The target is immunity protein 10 of a polymorphic toxin system from Pseudomonadota, possibly a single domain of it. The site is mostly beta strand, bordered by loops and a helical stretch, and mixes aromatic with charged side chains.

Target sequence: MMTYDLYGVECLNLVSAKAQIEALAGILFEERDSTYHGGVYYLYGDNSSEHFVLKNNIDPYDGEPVEQEFSDYPVLLYVNATGRSLELMEILKRKAGFSLLRHEVF

Starting antibody Fv: VH: QVQLQQSGAELVRPGTSVKMSCKAAGYTSNAFYMGWIKQRPGHGLEWIGDILVKKGKTNYNEKFKVKATLTADTSSVTAYMQLSSLTSEDSAIYYCTRRFPKILPYWGQGTLVTVSA VL: DIVMTQSPSSLAMSVGQKVTLSCKSSQSLDDGDPAGDGLAWYQQKPGQSPKMLVYFASNRASGVPDRFIGSGSGTDFTLTISSVQAEDLADYFCQQGLGGRFTFGAGTKLELK

The predicted pose of the binder on its target:
């Protein structure tokens, strides 16, 4: 059972959020820069397994939020294809103050 | 478990309008897009458009922009589609679907619309 | 609009045979999303709504049997049923959702020989 969680970050910029997640979850993000994605973002893992994507909630092409329904959140953390959603919720919500915006199980 | 409950079948005359509903049942957020799909024999599946239930923002397939009007009631987590100026080409099964980015994981049972003189 | 071309349009098979369905898009679905290409496969039995079998090209949805295997990327995608069962007789559709605009293939009808 694979879970897709979206978190919003209000009080940290992208670099600060990256550092906090790395410290709390004990992971190392890889910095990516893609014209197709419209700029810098951070990736942990790959699309064949659990992966985290940390990015600004701005489409650099047109300046609109990537997640229109959550336009109040300048930084987004995607926790994709995870089997440990509850563990990560404790870490991210309680210790980092991230808001859970979407929780989907496929 | 999310379930999508659509309104019942409609038998209507050409030139009239029909409005159908799709209610998200169970525990769900209203911060999602409800999509609408037309299925007619020989024409496959066609995406009509979707609506963000929380805010009412709509996206339409240009083919359906005049034909269909999407609305939502945020508090009841219900989406509506109105089809106007009905013709026999509008006779179809219409599905609602809860959109996830780029995929359509959950579908309602469908609403059959029959347009008959 | 992105055109999704499915083949074959129909296929008659015996229980236990391997089935391979093709879906090709008119342009690449690779948008660099780490989750994968926005390509899904659906099963529709008579009188029922579509049921998602595979999402992001290769991920099997919860409760879908292991015999359903999605693969491919870019423009070329396949759904493989490794050993067809009687209950697999249905219509199968692929769908793309690039840019939040959805289009479907015309479908493949799988029948029992």
């Amino acid at each position: 059972m694979m879970t897709y969680d979206l978190y919003g970050v209000e009080c940290l910029n992208l670099v600060s959020a990256k550092a906090q997640i790395e410290a709390l979850a004990g992971i190392l993000f890889e910095e990516r820069d893609s014209t197709y994605h419209g700029g810098v973002y951070y990736l942990y893992g790959d699309n064949s397994s659990e992966h985290f994507v940390l990015k600004n909630n701005i489409d650099p092409y047109d300046g609109e939020p990537v997640e229109q329904e959550f336009s109040d959140y300048p930084v987004l953390l995607y926790v994709n294809a995870t089997g440990r959603s509850l563990e990560l919720m404790e870490i991210l919500k309680r210790k980092a103050g991230f808001s859970l915006l979407r929780h989907e199980v496929f | 478990q999310v379930q999508l409950q659509q309104s019942g079948a409609e038998l209507v005359r050409p030139g009239t309008s029909v409005k159908m509903s799709c209610k998200a049942a169970g525990y769900t957020s209203n911060a999602f897009y409800m999509g609408w799909i037309k299925q007619r024999p020989g024409h496959g599946l066609e995406w009509i458009g979707d609506i963000l239930v929380k805010k009412g923002k709509t996206n339409y397939n240009e083919k359906f922009k005049v034909k269909a009007t999407l609305t939502a009631d945020t508090s009841s987590v219900t989406a509506y589609m109105q089809l106007s100026s009905l013709t026999s080409e509008d006779s179809a099964i219409y599905y609602c679907t809860r959109r996830f980015p780029k995929i359509l994981p959950y579908w309602g049972q469908g609403t059959l619309v029959t347009v008959s003189a | 609009d992105i055109v999704m071309t499915q083949s074959p349009s129909s296929l008659a098979m015996s229980v236990g045979q391997k089935v391979t369905l093709s879906c090709k898009s008119s342009q690449s679905l690779d948008d660099g999303d780490p989750a994968g290409d926005g390509l899904a496969w659906y099963q529709q039995k008579p009188g029922q709504s579509p049921k998602m079998l595979v999402y992001f090209a290769s991920n099997r949805a919860s409760g879908v049997p292991d015999r359903f295997i999605g693969s491919g990327s870019g423009t070329d995608f396949t759904l493989t049923i490794s050993s067809v069962q009687a209950e697999d007789l249905a219509d199968y559709f692929c769908q793309q959702g690039l840019g939040g605009r959805f289009t479907f293939g015309a479908g493949t009808k799988l029948e029992l020989k």

Binder residues are marked HC (heavy chain) or LC (light chain), and unmarked residues belong to the target. Numbering is sequential along each chain. All structures and outcomes are computed, and none is confirmed by experiment.

## Variant 1

The substitutions are HC p.Leu52Arg, LC p.Asp30Ser and LC p.Ala35Phe. HC Leu52 rests against Glu69, LC Asp30 has no stable contact, and LC Ala35 grazes Asn47, His51 and Asn80.

The predicted outcome is a loss of affinity. The variant cannot be placed reliably on the target, so the cause is unresolved.

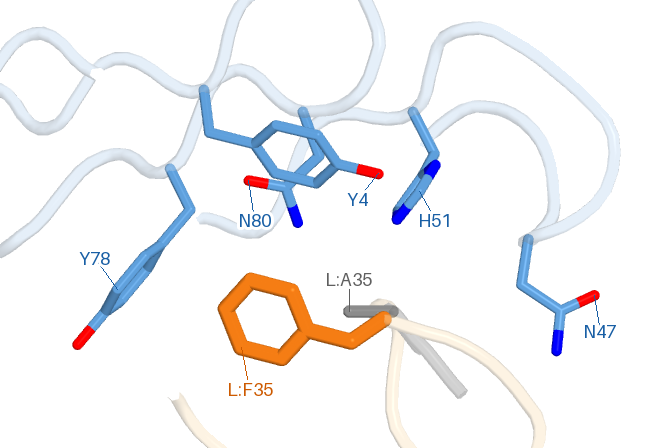
LC p.Ala35Phe near Asn47, His51 and Asn80, with the old side chain gray, the new one orange and target residues blue. In every panel, a dashed line is a polar contact in that particular model; the text counts only contacts that most of the models share.

## Variant 2

LC p.Asp33Phe and LC p.Phe56Trp enlarge residues that only brush His37 and Tyr4, respectively.

The binder's predicted grip loosens, and its pose becomes uncertain. These light contacts may not leave room for larger rings.

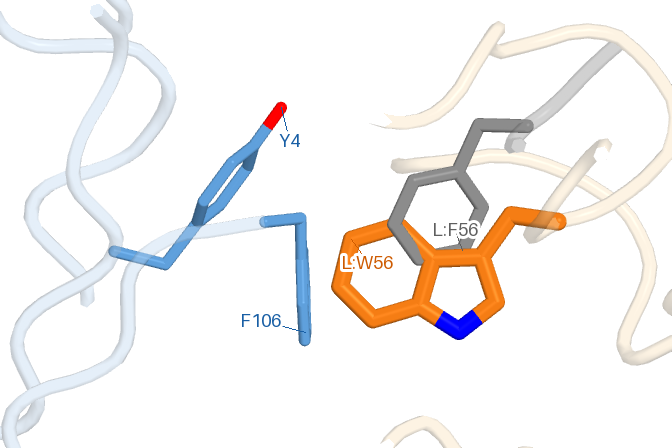
LC p.Phe56Trp with Tyr4 and Phe106.

## Variant 3

HC p.Leu52Arg returns with HC p.Tyr106His and LC p.Asp31Glu. HC Leu52 lies against Glu69, HC Tyr106 hydrogen-bonds to the Val105 backbone, and LC Asp31 leans on Tyr36.

The modelled interaction loses strength against the running best, with no dependable pose. Arginine beside a glutamate looks attractive, but neither variant carrying HC Arg52 improves.

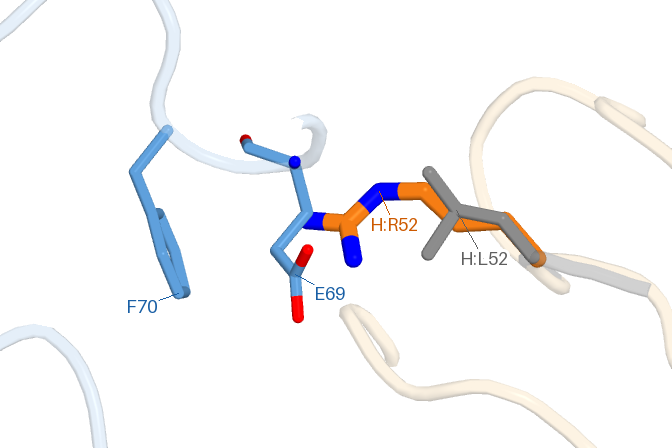
HC p.Leu52Arg with Glu69 and Phe70, overlaid on the earlier design's pose.

## Variant 4

HC p.Tyr33His alone replaces a ring that rests on Glu69.

This variant is a weaker predicted binder than the running best, and its placement is unclear. The loss belongs to this substitution, perhaps because the smaller ring lacks tyrosine's reach and hydroxyl.

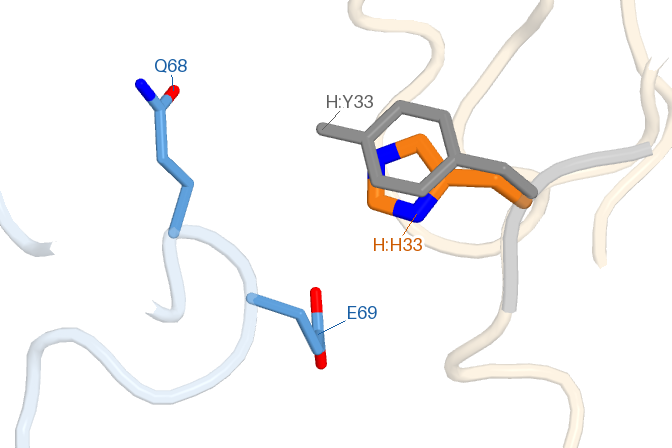
HC p.Tyr33His with Gln68 and Glu69.

## Variant 5

The substitutions are LC p.Pro34Phe, LC p.Asp37Tyr and LC p.Asn59Arg. LC Pro34 sits on Leu43 and Val53, with a backbone hydrogen bond to His51. The other two make no lasting contact.

Predicted affinity rises, and this becomes the running best. LC Phe34 keeps the proline's contacts and adds His37 and Tyr41. LC Arg59 hydrogen-bonds to Tyr4 and the Asn47 backbone, while LC Tyr37 stays unengaged. Wider hydrophobic coverage and arginine's reach may both contribute.

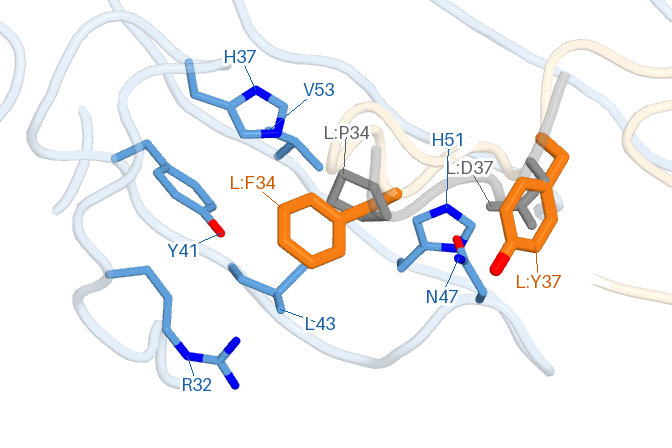
LC p.Pro34Phe and LC p.Asp37Tyr with His37, Tyr41, Leu43 and Val53.

## Variant 6

This variant combines HC p.Tyr33Arg, LC p.Asp31Gln and LC p.Arg59Phe. HC Tyr33 now skims Gln68 and Glu69, LC Asp31 touches Tyr36, and LC Arg59 bonds to Tyr4 and Asn47.

The computed grip loosens, and no convincing pose emerges. Phenylalanine cannot supply arginine's hydrogen bonds, which is one possible cause.

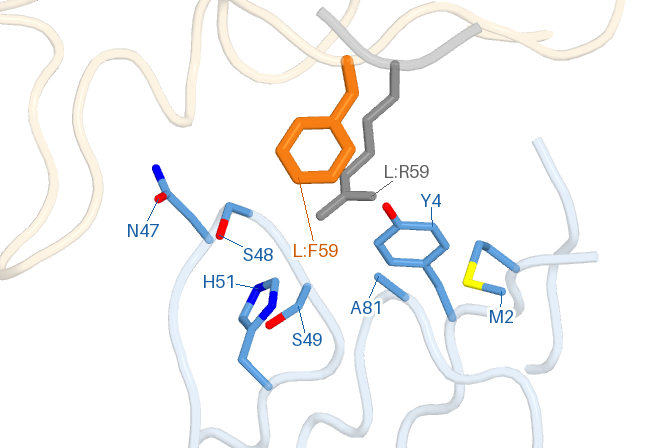
LC p.Arg59Phe with Tyr4, Asn47 and Ser49.

## Variant 7

The substitutions are HC p.Ile103Tyr, LC p.Gly36Thr and LC p.Tyr55Leu. HC Ile103 contacts Phe106, LC Gly36 grazes Asn47, and framework LC Tyr55 lies against Tyr4 and Phe106.

The predicted interaction loses much strength against the running best, and the pose is unresolved. Changing the packing around Phe106 may be costly, as may giving up glycine's flexibility.

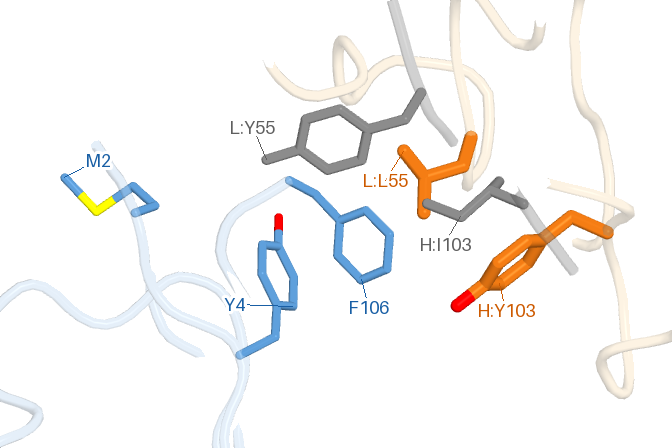
LC p.Tyr55Leu and HC p.Ile103Tyr with Tyr4 and Phe106.

## Variant 8

HC p.Tyr33Phe, LC p.Phe34Leu and LC p.Phe56Tyr are made together. HC Tyr33 brushes Gln68 and Glu69, and LC Phe56 meets Tyr4. LC Phe34 covers His37, Tyr41, Leu43 and Val53, and its backbone bonds to His51.

Against the running best, this is a weaker predicted binder. The substitutions look conservative, and without a trustworthy pose none can be singled out.

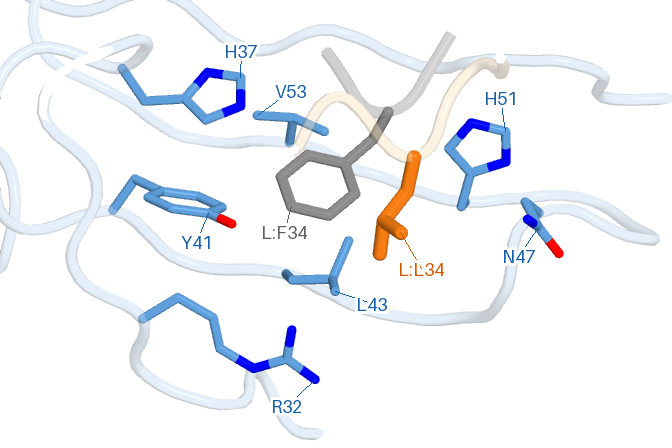
LC p.Phe34Leu with His37, Tyr41, Leu43 and Val53.

## Variant 9

LC p.Gly32Asp adds a side chain in CDR-L1 where glycine makes a backbone hydrogen bond to His37.

The prediction is a gain of affinity, and the substitution is carried forward. LC Asp32 trades that bond for packing on Tyr36. Neighbouring LC Asp33 now hydrogen-bonds to Tyr41 and rests against it and Leu43, although LC Phe34 loses its bond to His51. The benefit probably comes partly from reseating the loop.

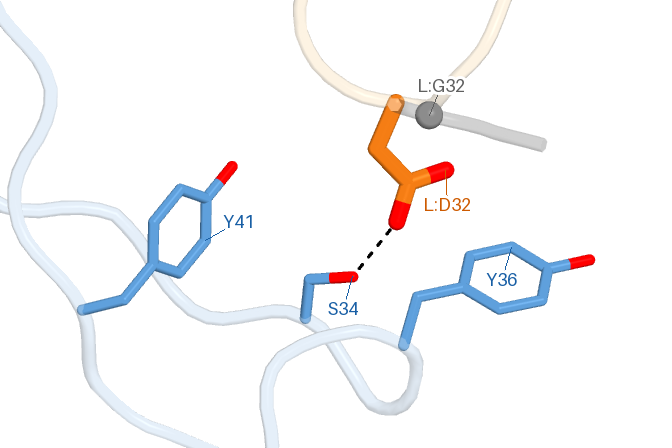
LC p.Gly32Asp with Ser34, Tyr36 and Tyr41.

## Variant 10

HC p.Pro101Glu replaces a CDR-H3 proline that lies against Arg102.

The predicted grip stays about as it was, and the substitution is not kept. HC Glu101 forms a salt bridge with Arg102, but HC Ile103 leaves Phe106 and LC Asp32 leaves Tyr36. The lost packing may cancel the new charge pair.

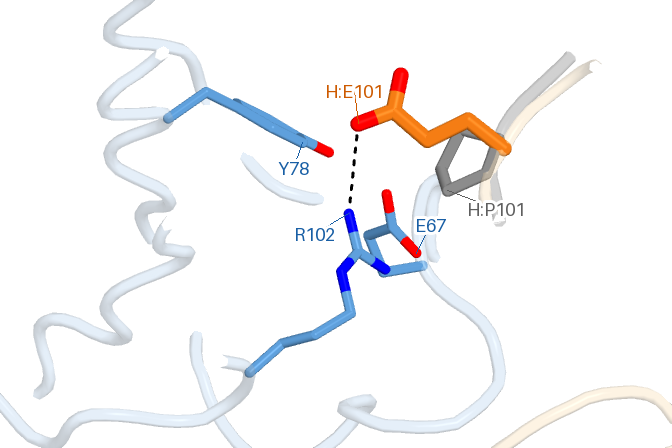
HC p.Pro101Glu with Glu67, Tyr78 and Arg102.

## Variant 11

The substitutions are LC p.Asp32His, LC p.Ala35Phe and LC p.Gly99Tyr. LC Asp32 touches Tyr36, LC Ala35 has a backbone hydrogen bond to Asn47, and LC Gly99 in CDR-L3 has no regular partner.

The modelled interaction gains greatly in strength, giving a new running best. LC His32 stays on Tyr36 and makes backbone hydrogen bonds with His37 and Tyr41. LC Phe35 settles against Tyr4, Tyr78 and Asn80, and LC Tyr99 against Tyr36. LC Asp33 gains a salt bridge with Arg32 and HC Lys102 bonds to Tyr36, while LC Phe34 moves off Leu43.

Added rings plausibly suit this tyrosine-rich surface, though the credit is shared. LC Phe35 also appears in variant 1, so its partners or background evidently matter.

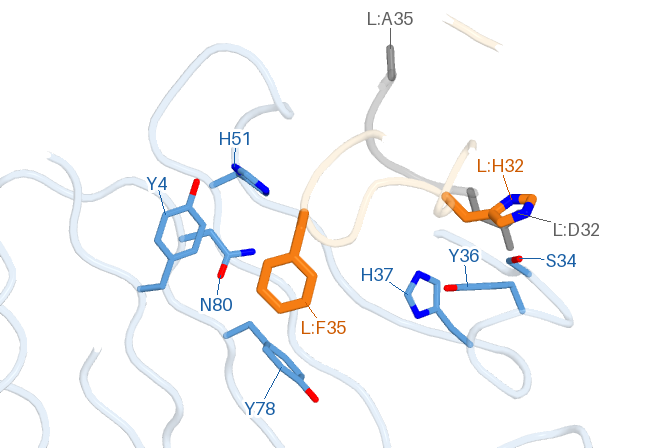
LC p.Asp32His and LC p.Ala35Phe with Tyr4, Tyr36, His37, Tyr78 and Asn80.

## Variant 12

This variant carries HC p.Ala31Asp, LC p.Phe34Gly and LC p.Tyr99Phe. HC Ala31 meets Glu69 and Phe70, and LC Tyr99 meets Tyr36. LC Phe34 rests on His37 and Tyr78, with backbone bonds to His51 and Asn80.

It is predicted to bind far more weakly than the running best, with no reliable placement. Glycine removes hydrophobic bulk and aspartate brings negative charge near Glu69, either of which could hurt.

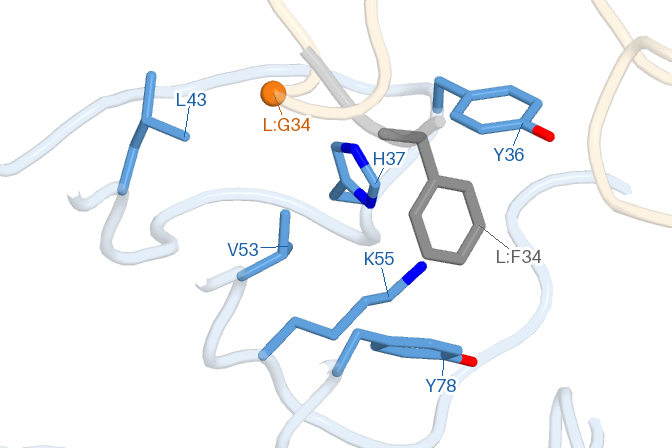
LC p.Phe34Gly with His37, Val53 and Tyr78.

## Variant 13

The substitutions are HC p.Tyr33Arg, LC p.Asp33Tyr and LC p.Tyr55Asp. HC Tyr33 skims Gln68 and Glu69. LC Asp33 pairs with Arg32, bonds to Tyr41 and touches Leu43, while LC Tyr55 contacts Tyr4 and Phe106.

The predicted outcome is a large loss of affinity. The pose shifts, and HC Arg33 and HC Lys55 form salt bridges with Asp62 and Glu64, respectively. LC Tyr33 retains only Leu43, and LC Asp55 disengages. The new charge pairs apparently cannot replace the lost polar and aromatic contacts.

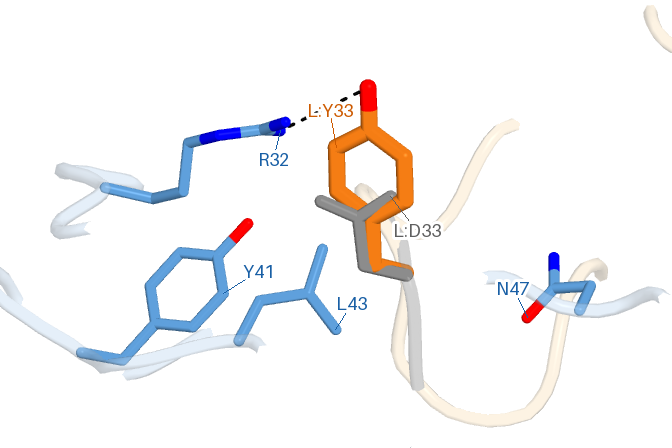
LC p.Asp33Tyr with Arg32, Tyr41 and Leu43.

## Variant 14

LC p.Asp31Leu, LC p.His32Trp and LC p.Asp33Ser alter consecutive residues. The first two lie against Tyr36, LC His32 makes backbone bonds with His37 and Tyr41, and LC Asp33 engages Arg32, Tyr41 and Leu43.

The computed grip loosens sharply. LC Leu31 keeps Tyr36, but LC Trp32 holds only His37, and LC Ser33 merely brushes His37 and Asn47. HC Lys102, LC Leu98 and LC Tyr99 all lose contacts with Tyr36. Tryptophan may be too bulky here, and serine cannot make the salt bridge.

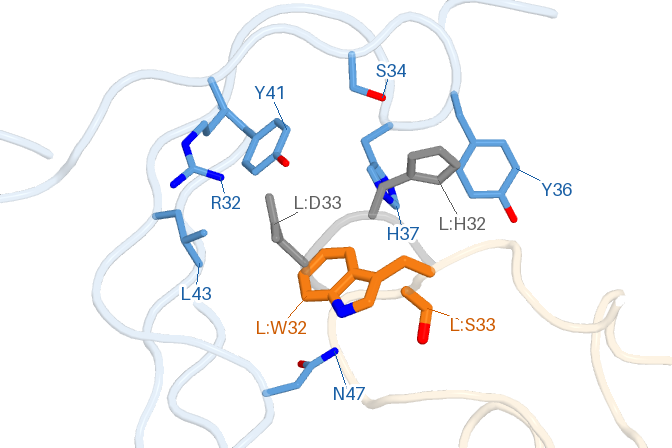
LC p.His32Trp and LC p.Asp33Ser with Arg32, Tyr36, His37 and Tyr41.

## Variant 15

The substitutions are HC p.Phe100Tyr, LC p.Asp31Glu and LC p.Tyr55Phe. HC Phe100 sits among Tyr4, Arg102, Glu104 and Phe106. LC Asp31 touches Tyr36, and LC Tyr55 touches Tyr4 and Phe106.

The predicted interaction is much weaker than that of the running best. HC Tyr100 loses Tyr4 and LC Glu31 loses Tyr36, while LC Phe55 keeps its partners. The bonds from HC Lys102 to Tyr36 and LC His32 to Tyr41 also disappear. A closely fitted interface may leave little room for an extra hydroxyl or methylene.

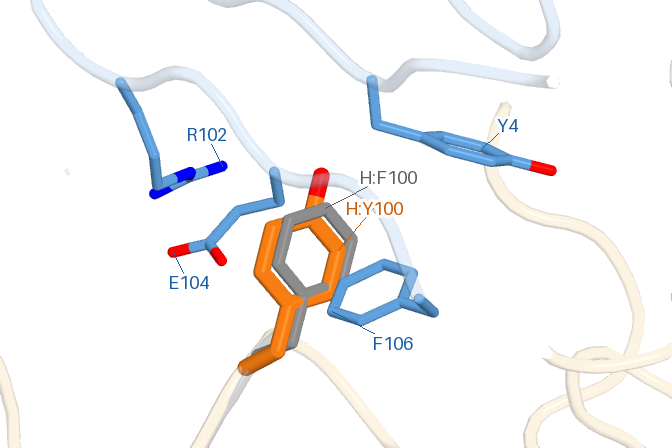
HC p.Phe100Tyr with Tyr4, Arg102, Glu104 and Phe106.

## Variant 16

HC p.Ala31Val accompanies LC p.Phe34Leu. HC Ala31 contacts Glu69 and Phe70. LC Phe34 lies on His37 and Tyr78, with backbone bonds to His51 and Asn80.

This variant is a stronger predicted binder than the running best and replaces it. Both new residues keep the old contacts, and LC Leu34 adds Val53. LC His32 gains a hydrogen bond to Ser34, and HC Tyr33 settles on Glu69. Valine may fill its space better, and leucine may suit the reseated loop. Variant 8 carries the same leucine with other partners, so its value is uncertain in isolation.

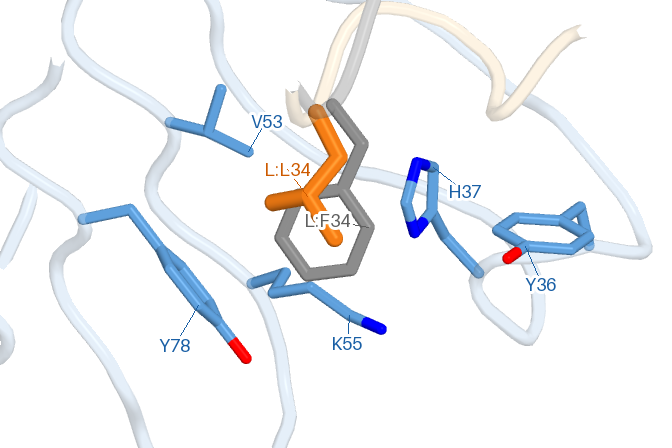
LC p.Phe34Leu with His37, Val53 and Tyr78.

## What the predictions favor

Variant 16 is the overall best, with a confidently modelled interface and far stronger predicted binding than the start. It carries HC p.Ala31Val with LC p.Gly32His, p.Pro34Leu, p.Ala35Phe, p.Asp37Tyr, p.Asn59Arg and p.Gly99Tyr.

Final sequence: VH: QVQLQQSGAELVRPGTSVKMSCKAAGYTSNVFYMGWIKQRPGHGLEWIGDILVKKGKTNYNEKFKVKATLTADTSSVTAYMQLSSLTSEDSAIYYCTRRFPKILPYWGQGTLVTVSA VL: DIVMTQSPSSLAMSVGQKVTLSCKSSQSLDDHDLFGYGLAWYQQKPGQSPKMLVYFASRRASGVPDRFIGSGSGTDFTLTISSVQAEDLADYFCQQGLYGRFTFGAGTKLELK

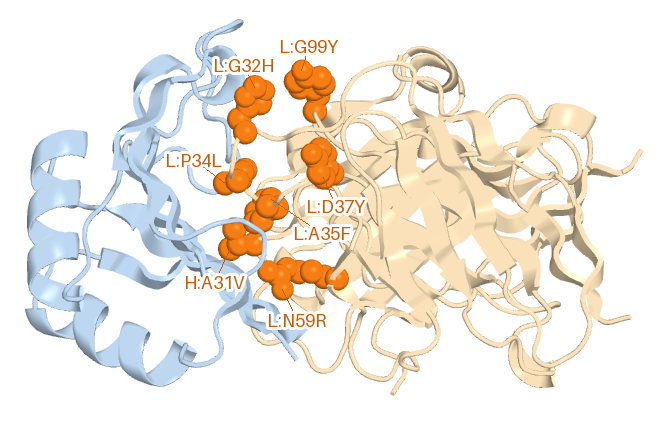
The final complex, with the target pale blue, the binder pale orange and side chains that differ from the start as orange spheres.

The predictions favor a CDR-L1 fitted closely to the target: aspartates at LC 31 and 33 for Tyr36 and Arg32, histidine at LC 32, a hydrophobic side chain at LC 34 near Val53, and a ring at LC 35 against Tyr4 and Tyr78. LC Tyr99 adds to the packing on Tyr36, and LC Arg59 supplies hydrogen bonds to Tyr4 and the Asn47 loop.

They also favor keeping HC Phe100, HC Ile103 and LC Tyr55 around Phe106, with HC Tyr33 and a small hydrophobic residue at HC 31 beside Glu69. HC Arg98, which pairs with Glu104, remains untested.

The modelled results argue against trading packing for salt bridges, removing the charge at LC 33, or assuming that conservative swaps are harmless. Most of these preferences rest on combined substitutions, and only LC p.Gly32Asp, HC p.Tyr33His and HC p.Pro101Glu are tested alone.